Interviewer: The target is an archaeal M67 family peptidase: MRVSGKLVKKMVEHAREKAEEEEVCGIILGKNNRALMVMRATNTSENPEYIYSMSARDIIRASDTAEELGYEVIGFYHSHPCGSPVPSGIDVARATWDGAYYIILNLKGNIKAWRWQENKKRFSEEKLIIE

The starting nanobody, numbered sequentially like the target, is: QVQLQESGGGLVQAGGSLRLSCAASRSDVRLNVFNWYRQPPGMQRELVATIIGYFVTNYADSVKGRFTISRDRARNTVYLQMNSLKPEDTGVYYCNAIRYYRYTGDTDEYWGQGTQVTVSS

Backbone model:
Amino acid sequence: MRVSGKLVKKMVEHAREKAEEEEVCGIILGKNNRALMVMRATNTSENPEYIYSMSARDIIRASDTAEELGYEVIGFYHSHPCGSPVPSGIDVARATWDGAYYIILNLKGNIKAWRWQENKKRFSEEKLIIE
Amino acid sequence: QVQLQESGGGLVQAGGSLRLSCAASRSDVRLNVFNWYRQPPGMQRELVATIIGYFVTNYADSVKGRFTISRDRARNTVYLQMNSLKPEDTGVYYCNAIRYYRYTGDTDEYWGQGTQVTVSS
């Protein structure tokens, strides 16, 4: 997966606004394996310190924006404020979007990309190229 | 006036396959998300599958690995390929689509009339 330093900075800034209080989440727009834009989403989870959840409205809005720009929704990002950029047991249990990239980051700016493999019920690490 | 028309339902033996289609009228109207719901006999309607745009999909746990949602831009049609069907998959299947209005932030939701799927043992 390819992502600009500018987009990485946007995701890290989003995570830092909530600091250690909440996981943040958002939607990644782009083409194929290239991220071209990120859109913040509101974490609607009842337990936002440990779990993220997105509203249907945020996902729908991102889909509309993608079509307007000639992009696709290609993935999602979320933060682990006190952890590593590795899928948690909760992330594995709640993973649902087949064919999507997942970016996980922490407040230190450590960042990794993942793909959900529905047939194997696990994340595989994707090479993240910051350009 | 977007209209959704489901087809492809019917009677099938357990272990069999069906392909449902949902044709959307008005190819000039951007529909952002498509869903398939089903309503088993005497039960509440439940979400089965979602497609965002043309690639990103989600499935209910009960159908993962057996059902596949897809979308054909040229035909303005969404499909549900149902394999390894079980009697508990019996129900009325509804196509649902969501349109987003950028300037107001509003959404419209459209429903088909449903198609019956019956899986016999």
């Amino acid at each position: 997966m390819r992502v600009s330093g500018k987009l990485v900075k946007k995701m890290v800034e989003h995570a830092r606004e909530k600091a250690e209080e909440e996981e943040v989440c958002g939607i990644i727009l782009g083409k194929n394996n290239r991220a071209l834009m990120v859109m913040r989403a509101t974490n609607t989870s009842e337990n936002p310190e440990y779990i993220y959840s997105m509203s249907a409205r945020d996902i729908i809005r991102a889909s509309d924006t993608a079509e307007e720009l000639g992009y696709e929704v290609i993935g999602f990002y979320h933060s682990h404020p006190c952890g590593s950029p590795v899928p948690s047991g909760i992330d594995v249990a709640r993973a649902t979007w087949d064919g999507a990239y997942y970016i996980i980051l922490n407040l230190k700016g450590n960042i990794k990309a993942w793909r959900w493999q529905e047939n194997k019920k696990r994340f595989s690490e994707e090479k993240l190229i910051i350009e | 006036q977007v209209q959704l028309q489901e087809s492809g339902g019917g009677l099938v033996q357990a272990g069999g396959s069906l392909r449902l289609s949902c044709a959307a009228s008005r190819s000039d109207v951007r529909l952002n998300v498509f869903n398939w719901y089903r309503q088993p006999p005497g039960m509440q309607r439940e979400l089965v599958a979602t497609i965002i745009g043309y690639f990103v999909t989600n499935y209910a746990d009960s159908v993962k690995g057996r059902f596949t949602i897809s979308r054909d831009r040229a035909r303005n049609t969404v499909y549900l390929q149902m394999n390894s069907l079980k009697p508990e998959d019996t129900g009325v299947y509804y196509c649902n689509a969501i349109r987003y209005y950028r300037y107001t932030g509003d959404t419209d939701e459209y429903w088909g009339q449903g198609t019956q799927v019956t899986v016999s043992s």

All structures and effects on binding here are computed, not measured.

What happens when the binder takes Gly105Ile, Asp106His and Thr107Tyr?

Designer: In CDR3, the Gly105 backbone hydrogen-bonds to target Arg57, which the other two only graze. Predicted affinity decreases, and no reliable pose emerges. Three bulkier residues may crowd this loop.

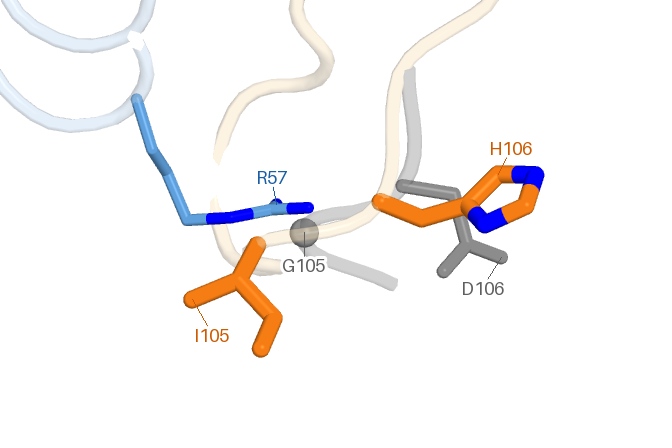
Gly105Ile and Asp106His are overlaid on the earlier pose near target Arg57, with old side chains gray, new ones orange and target residues blue. Throughout, dashed lines are the polar contacts of just the one model drawn; only those that persist from model to model count as bonds in the text.

Interviewer: What about Thr57Lys, Tyr100Asp and Arg102Pro?

Designer: Thr57 shares a backbone hydrogen bond with target Asp98. Along a target helix, Tyr100 rests against Ile60, Arg61 and Asp64, while Arg102 forms salt bridges with Asp64 and Glu68. The calculation disfavors this candidate and leaves its placement uncertain. Losing both an aromatic ring and a positive charge probably loosens its hold on the helix.

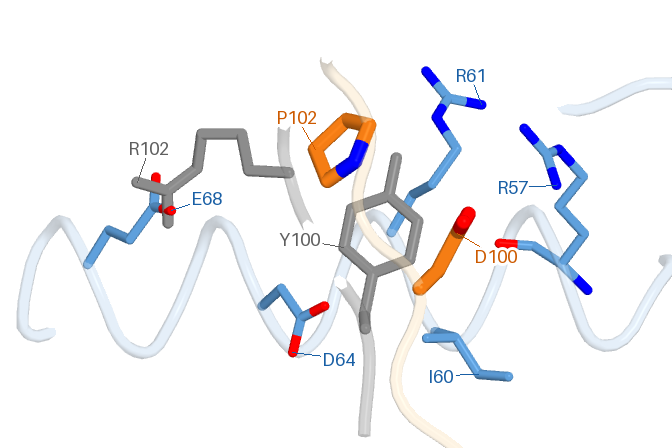
Tyr100Asp and Arg102Pro appear with target Ile60, Arg61, Asp64 and Glu68.

Interviewer: And Gly53Thr, Val56Lys and Arg102His?

Designer: Gly53 brushes target Ser63, Val56 sits against target Val73, Phe76 and Trp97, and Arg102 has those salt bridges. Predicted affinity is about unchanged. The binder shifts, putting Thr53 against target Ile59, Ile60 and Ser63, and Lys56 against Ile59. His102 touches target Arg61 and hydrogen-bonds to Asp64. New contacts may offset the lost ones.

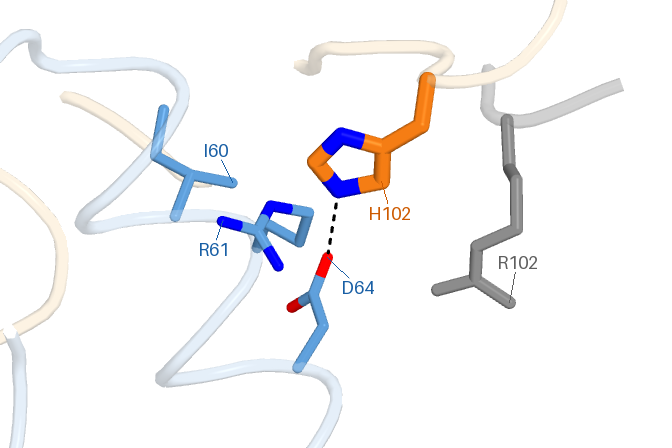
Arg102His is shown by target Ile60, Arg61 and Asp64, with the old binder overlaid on the new pose.

Interviewer: How does Ile52Asn fare?

Designer: Ile52, in CDR2, nestles among target Ile59, Val73 and Trp97. The mutation is predicted to weaken binding. There is no dependable structure, but a polar amide likely suits this hydrophobic patch poorly.

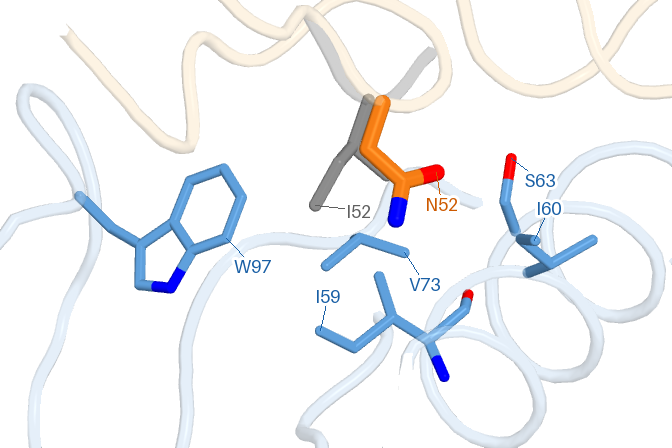
Ile52Asn is overlaid on the earlier pose among target Ile59, Val73 and Trp97.

Interviewer: What does Phe55Leu do?

Designer: Phe55, also in CDR2, lies against target Glu72. Predicted affinity holds roughly steady. Leucine keeps that contact, suggesting the ring offers nothing special.

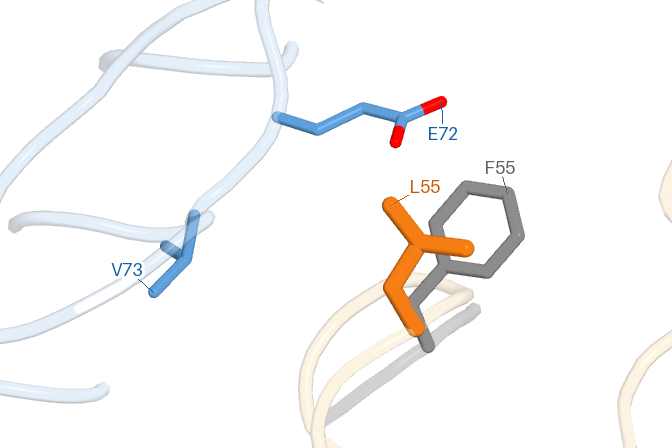
Phe55Leu appears beside target Glu72 and Val73.

Interviewer: And Phe55Tyr with Arg102Asn?

Designer: The original residues meet target Glu72 and the Asp64 and Glu68 pair, respectively. Predicted affinity decreases, with no clear binding arrangement. Removing arginine's charge is a plausible cause, though tyrosine could contribute.

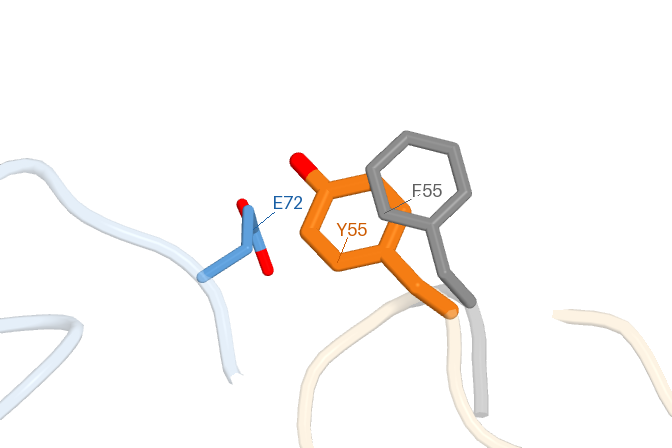
Phe55Tyr is overlaid on the earlier pose beside target Glu72.

Interviewer: What comes of Phe55Arg, Ile98Met and Thr107Asp?

Designer: Phe55 touches target Glu72, Ile98 leans on target Ile60, and Thr107 hardly reaches target Arg57. Predicted affinity increases greatly, and this candidate replaces the start as the running best.

Arg55 hydrogen-bonds to the backbones of target Asn32 and Gly99 and lies against Ile74, although the target's like-charged Arg115 is close. Met98 retains the Ile60 contact, while Asp107 also touches Ile60 and forms a salt bridge with Arg57. These additions seem to outweigh a lost bridge from binder Arg73 to target Glu72, but no single mutation can take the credit.

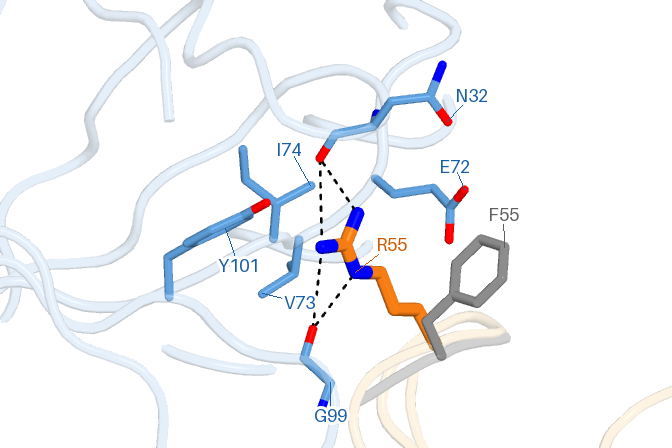
Phe55Arg is shown with target Asn32, Glu72, Ile74 and Gly99.

Interviewer: How about Tyr59Trp and Arg99Tyr?

Designer: These binder residues only skim target Asp98 and Ile60, respectively. The calculation strongly disfavors the pair and cannot place the binder reliably. Such faint contacts do not explain the loss.

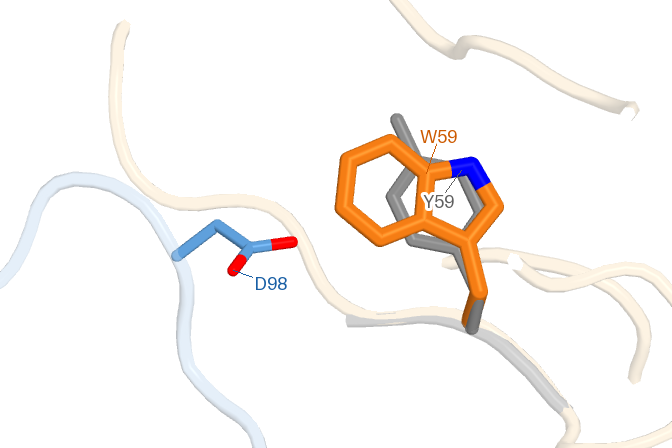
Tyr59Trp is overlaid on the earlier pose near target Asp98.

Interviewer: And Arg30Glu, Asn58Glu and Tyr100Leu?

Designer: Arg30, in CDR1, forms salt bridges with target Asp64 and Glu68. Asn58 hydrogen-bonds to target Thr96 and touches Trp97, and Tyr100 lies along the helix. Predicted affinity decreases sharply. The pose is unresolved, but glutamate facing the helix's acidic residues would plausibly be repelled.

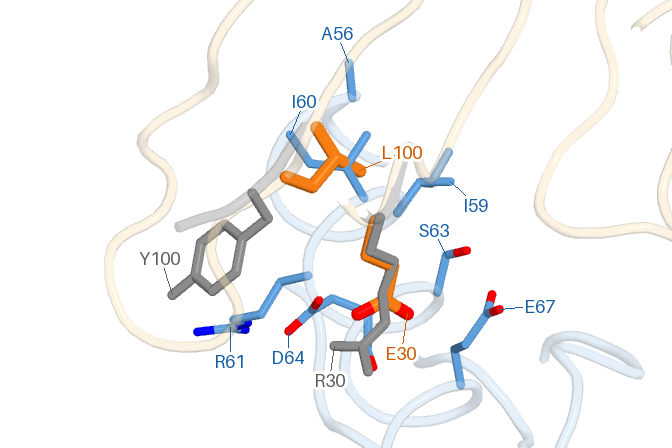
Tyr100Leu and Arg30Glu are overlaid on the earlier pose by target Ile60, Arg61, Asp64 and Glu67.

Interviewer: What follows from Val56Trp and Met98Gly?

Designer: Val56 now contacts target Phe76, Trp97 and Ala100, and Met98 covers target Ile60. This candidate is predicted to weaken binding greatly and has no trustworthy pose. Tryptophan may overfill one site while glycine empties the other.

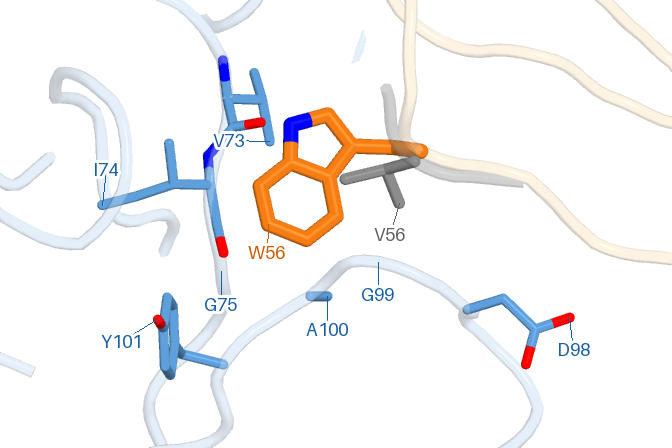
Val56Trp is overlaid on the earlier pose near target Val73, Ile74 and Ala100.

Interviewer: What about Asn58His with Asp107Phe?

Designer: Asn58 engages target Thr96 and Trp97, while Asp107 pairs with target Arg57 and touches Ile60. Predicted affinity increases, so both mutations join the running best. His58 preserves the Thr96 hydrogen bond and Trp97 contact. Phe107 gives up the salt bridge but stays on Ile60, and binder Asn32 gains a hydrogen bond to target Asp64. The rings may pack better, though their contributions cannot be separated.

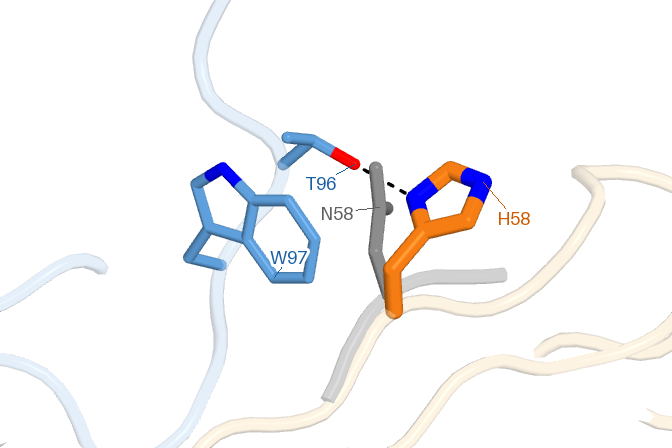
Asn58His appears with target Thr96 and Trp97.

Interviewer: And Arg55Ser alone?

Designer: Arg55 bonds to the target backbone at Asn32 and Gly99 and rests on Ile74. There is a large decrease in predicted affinity. Serine scarcely reaches target Val73, Asp98 and Gly99, so it is probably too short to replace arginine.

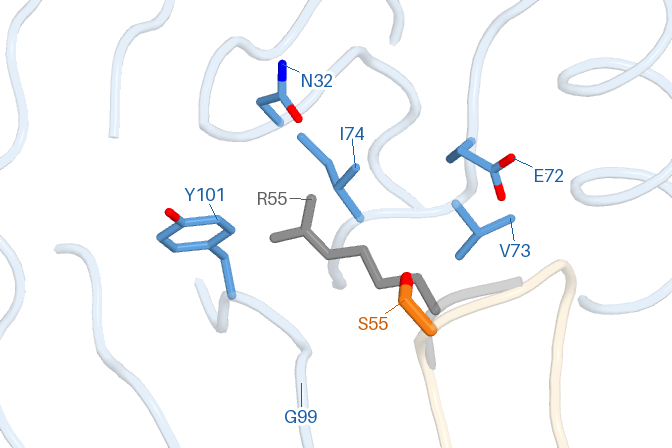
Arg55Ser is shown with target Asn32, Val73, Ile74 and Gly99.

Interviewer: How do Tyr54Gly and Thr57Gln fare?

Designer: Tyr54 lightly contacts target Glu67 and Glu72, and Thr57 has its backbone bond to target Asp98. The pair is heavily disfavored by the calculation. Gly54 makes no lasting contact, and Gln57 loses the bond, merely brushing target Ile59, Thr96 and Trp97. Since glutamine has the same backbone groups, either mutation may have altered how CDR2 sits.

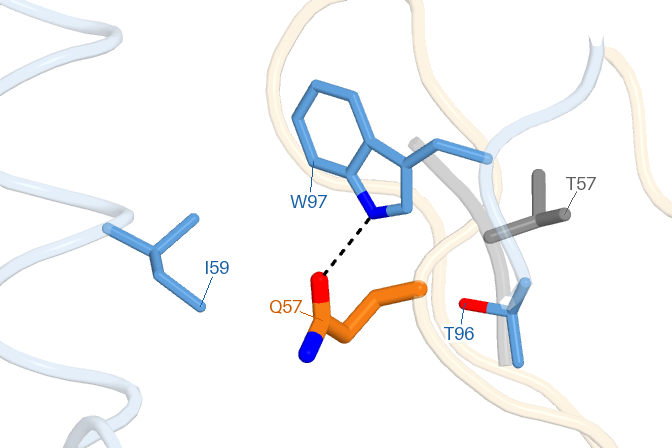
Thr57Gln is shown by target Ile59, Thr96 and Trp97, with the old binder overlaid on the new pose.

Interviewer: What if the binder takes Asn32His, Arg55Gly and His58Asn?

Designer: Its Asn32 touches target Ile60 and hydrogen-bonds to Ser63 and Asp64. Arg55 holds the target backbone, and His58 bonds to target Thr96. Predicted affinity decreases steeply. His32 keeps Ile60 and Asp64 but loses Ser63, Gly55 has no stable partner, and Asn58 retains only target Trp97. Given the serine result, removing Arg55 likely contributes.

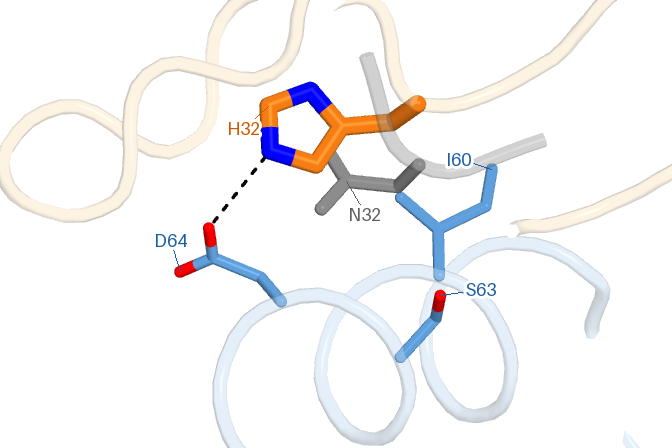
Binder Asn32His appears with target Ile60, Ser63 and Asp64.

Interviewer: And Tyr100Trp?

Designer: Tyr100 spans target Ile60, Arg61 and Asp64. Tryptophan is predicted to weaken binding. It loses Ile60, while binder Gly105 loses its bond to target Arg57 and binder Arg30 sheds some helix packing. The larger ring may disturb its neighbors' fit.

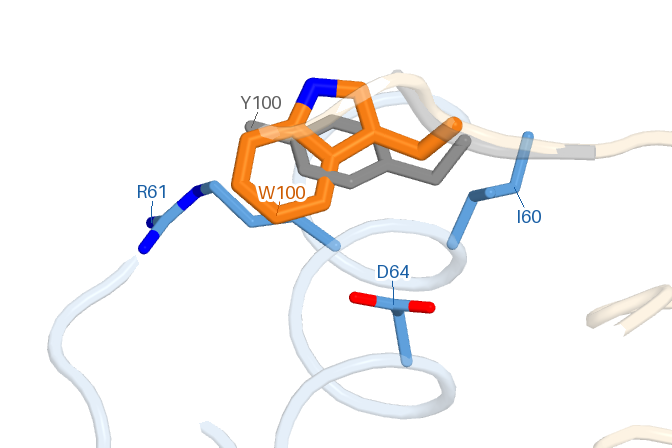
Tyr100Trp is shown against target Ile60, Arg61 and Asp64.

Interviewer: What does Gly53Ser do?

Designer: Gly53 has only a glancing contact with target Ser63. The calculation favors serine, making this the running best. Ser53 fits against target Glu72 and Val73 and hydrogen-bonds to the Val73 backbone. Binder Asn32 gains bonds to the helix, though binder Arg30 loses its bridge to target Glu68. A small hydroxyl side chain seems to reach a backbone partner that glycine leaves unused.

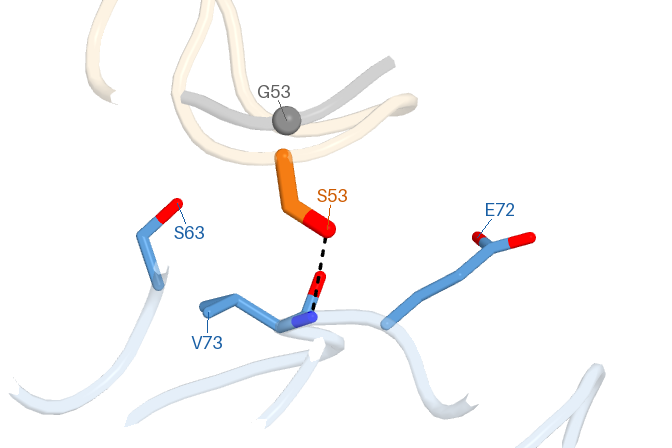
Gly53Ser appears with target Ser63, Glu72 and Val73.

Interviewer: How about Arg55Lys?

Designer: Arg55 now bonds to the backbone of target Asn32, contacts Ile74 and Gly99, and forms a salt bridge with Glu72. Predicted affinity decreases. Lysine manages only a hydrogen bond to target Asn32, suggesting that arginine's broad guanidinium group matters beyond its charge.

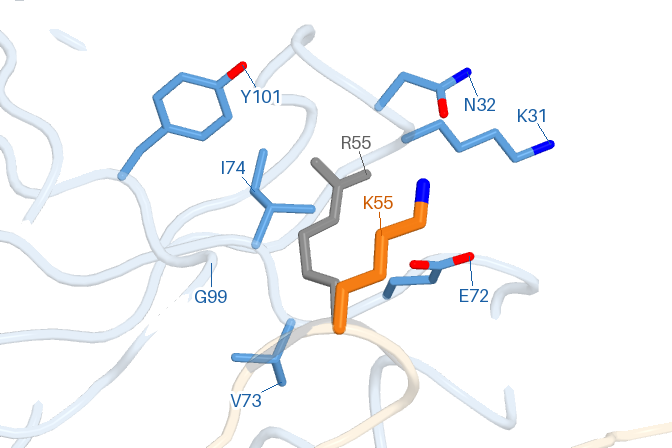
Arg55Lys is shown with target Asn32, Glu72, Ile74 and Gly99.

Interviewer: Which design comes out best overall?

Designer: The one carrying Gly53Ser, Phe55Arg, Asn58His, Ile98Met and Thr107Phe. Its predicted affinity is far above the start's, and its interface is modelled with confidence.

Its sequence is: QVQLQESGGGLVQAGGSLRLSCAASRSDVRLNVFNWYRQPPGMQRELVATIISYRVTHYADSVKGRFTISRDRARNTVYLQMNSLKPEDTGVYYCNAMRYYRYTGDFDEYWGQGTQVTVSS

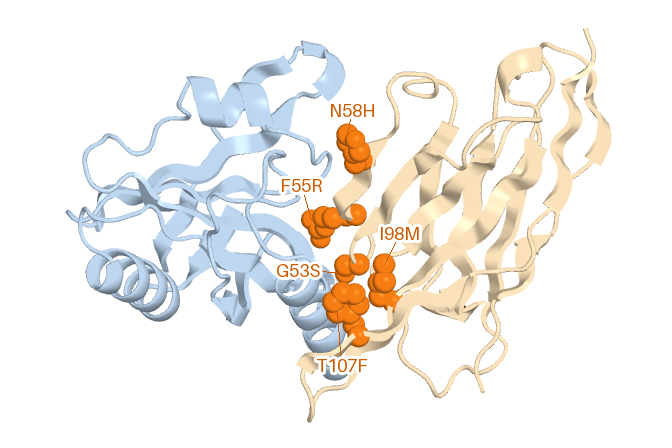
The whole final complex shows the target in pale blue and the binder in pale orange, with side chains that differ from the start as orange spheres.

Interviewer: So what does this target want from a binder?

Designer: In CDR2, the predictions favor hydrophobic Ile52 against target Ile59, Val73 and Trp97, a small polar Ser53 at the Val73 backbone, and Arg55 reaching target Asn32 and Glu72. Single mutations support all three. Combined mutations point less directly to compact Val56, the backbone pairing of Thr57 with target Asp98, and His58 beside target Trp97.

Along the helix, they favor positive binder residues, Arg30 and Arg102, facing target Asp64 and Glu68, with the binder's Met98, Tyr100 and Phe107 covering target Ile60. Of these, only Tyr100 is changed on its own.

The predictions argue against asparagine at binder position 52, serine or lysine at 55, and tryptophan at 100. More tentatively, they discourage crowding position 56, disturbing the backbone pairing at 57, or pointing acidic side chains at the helix's acidic patch.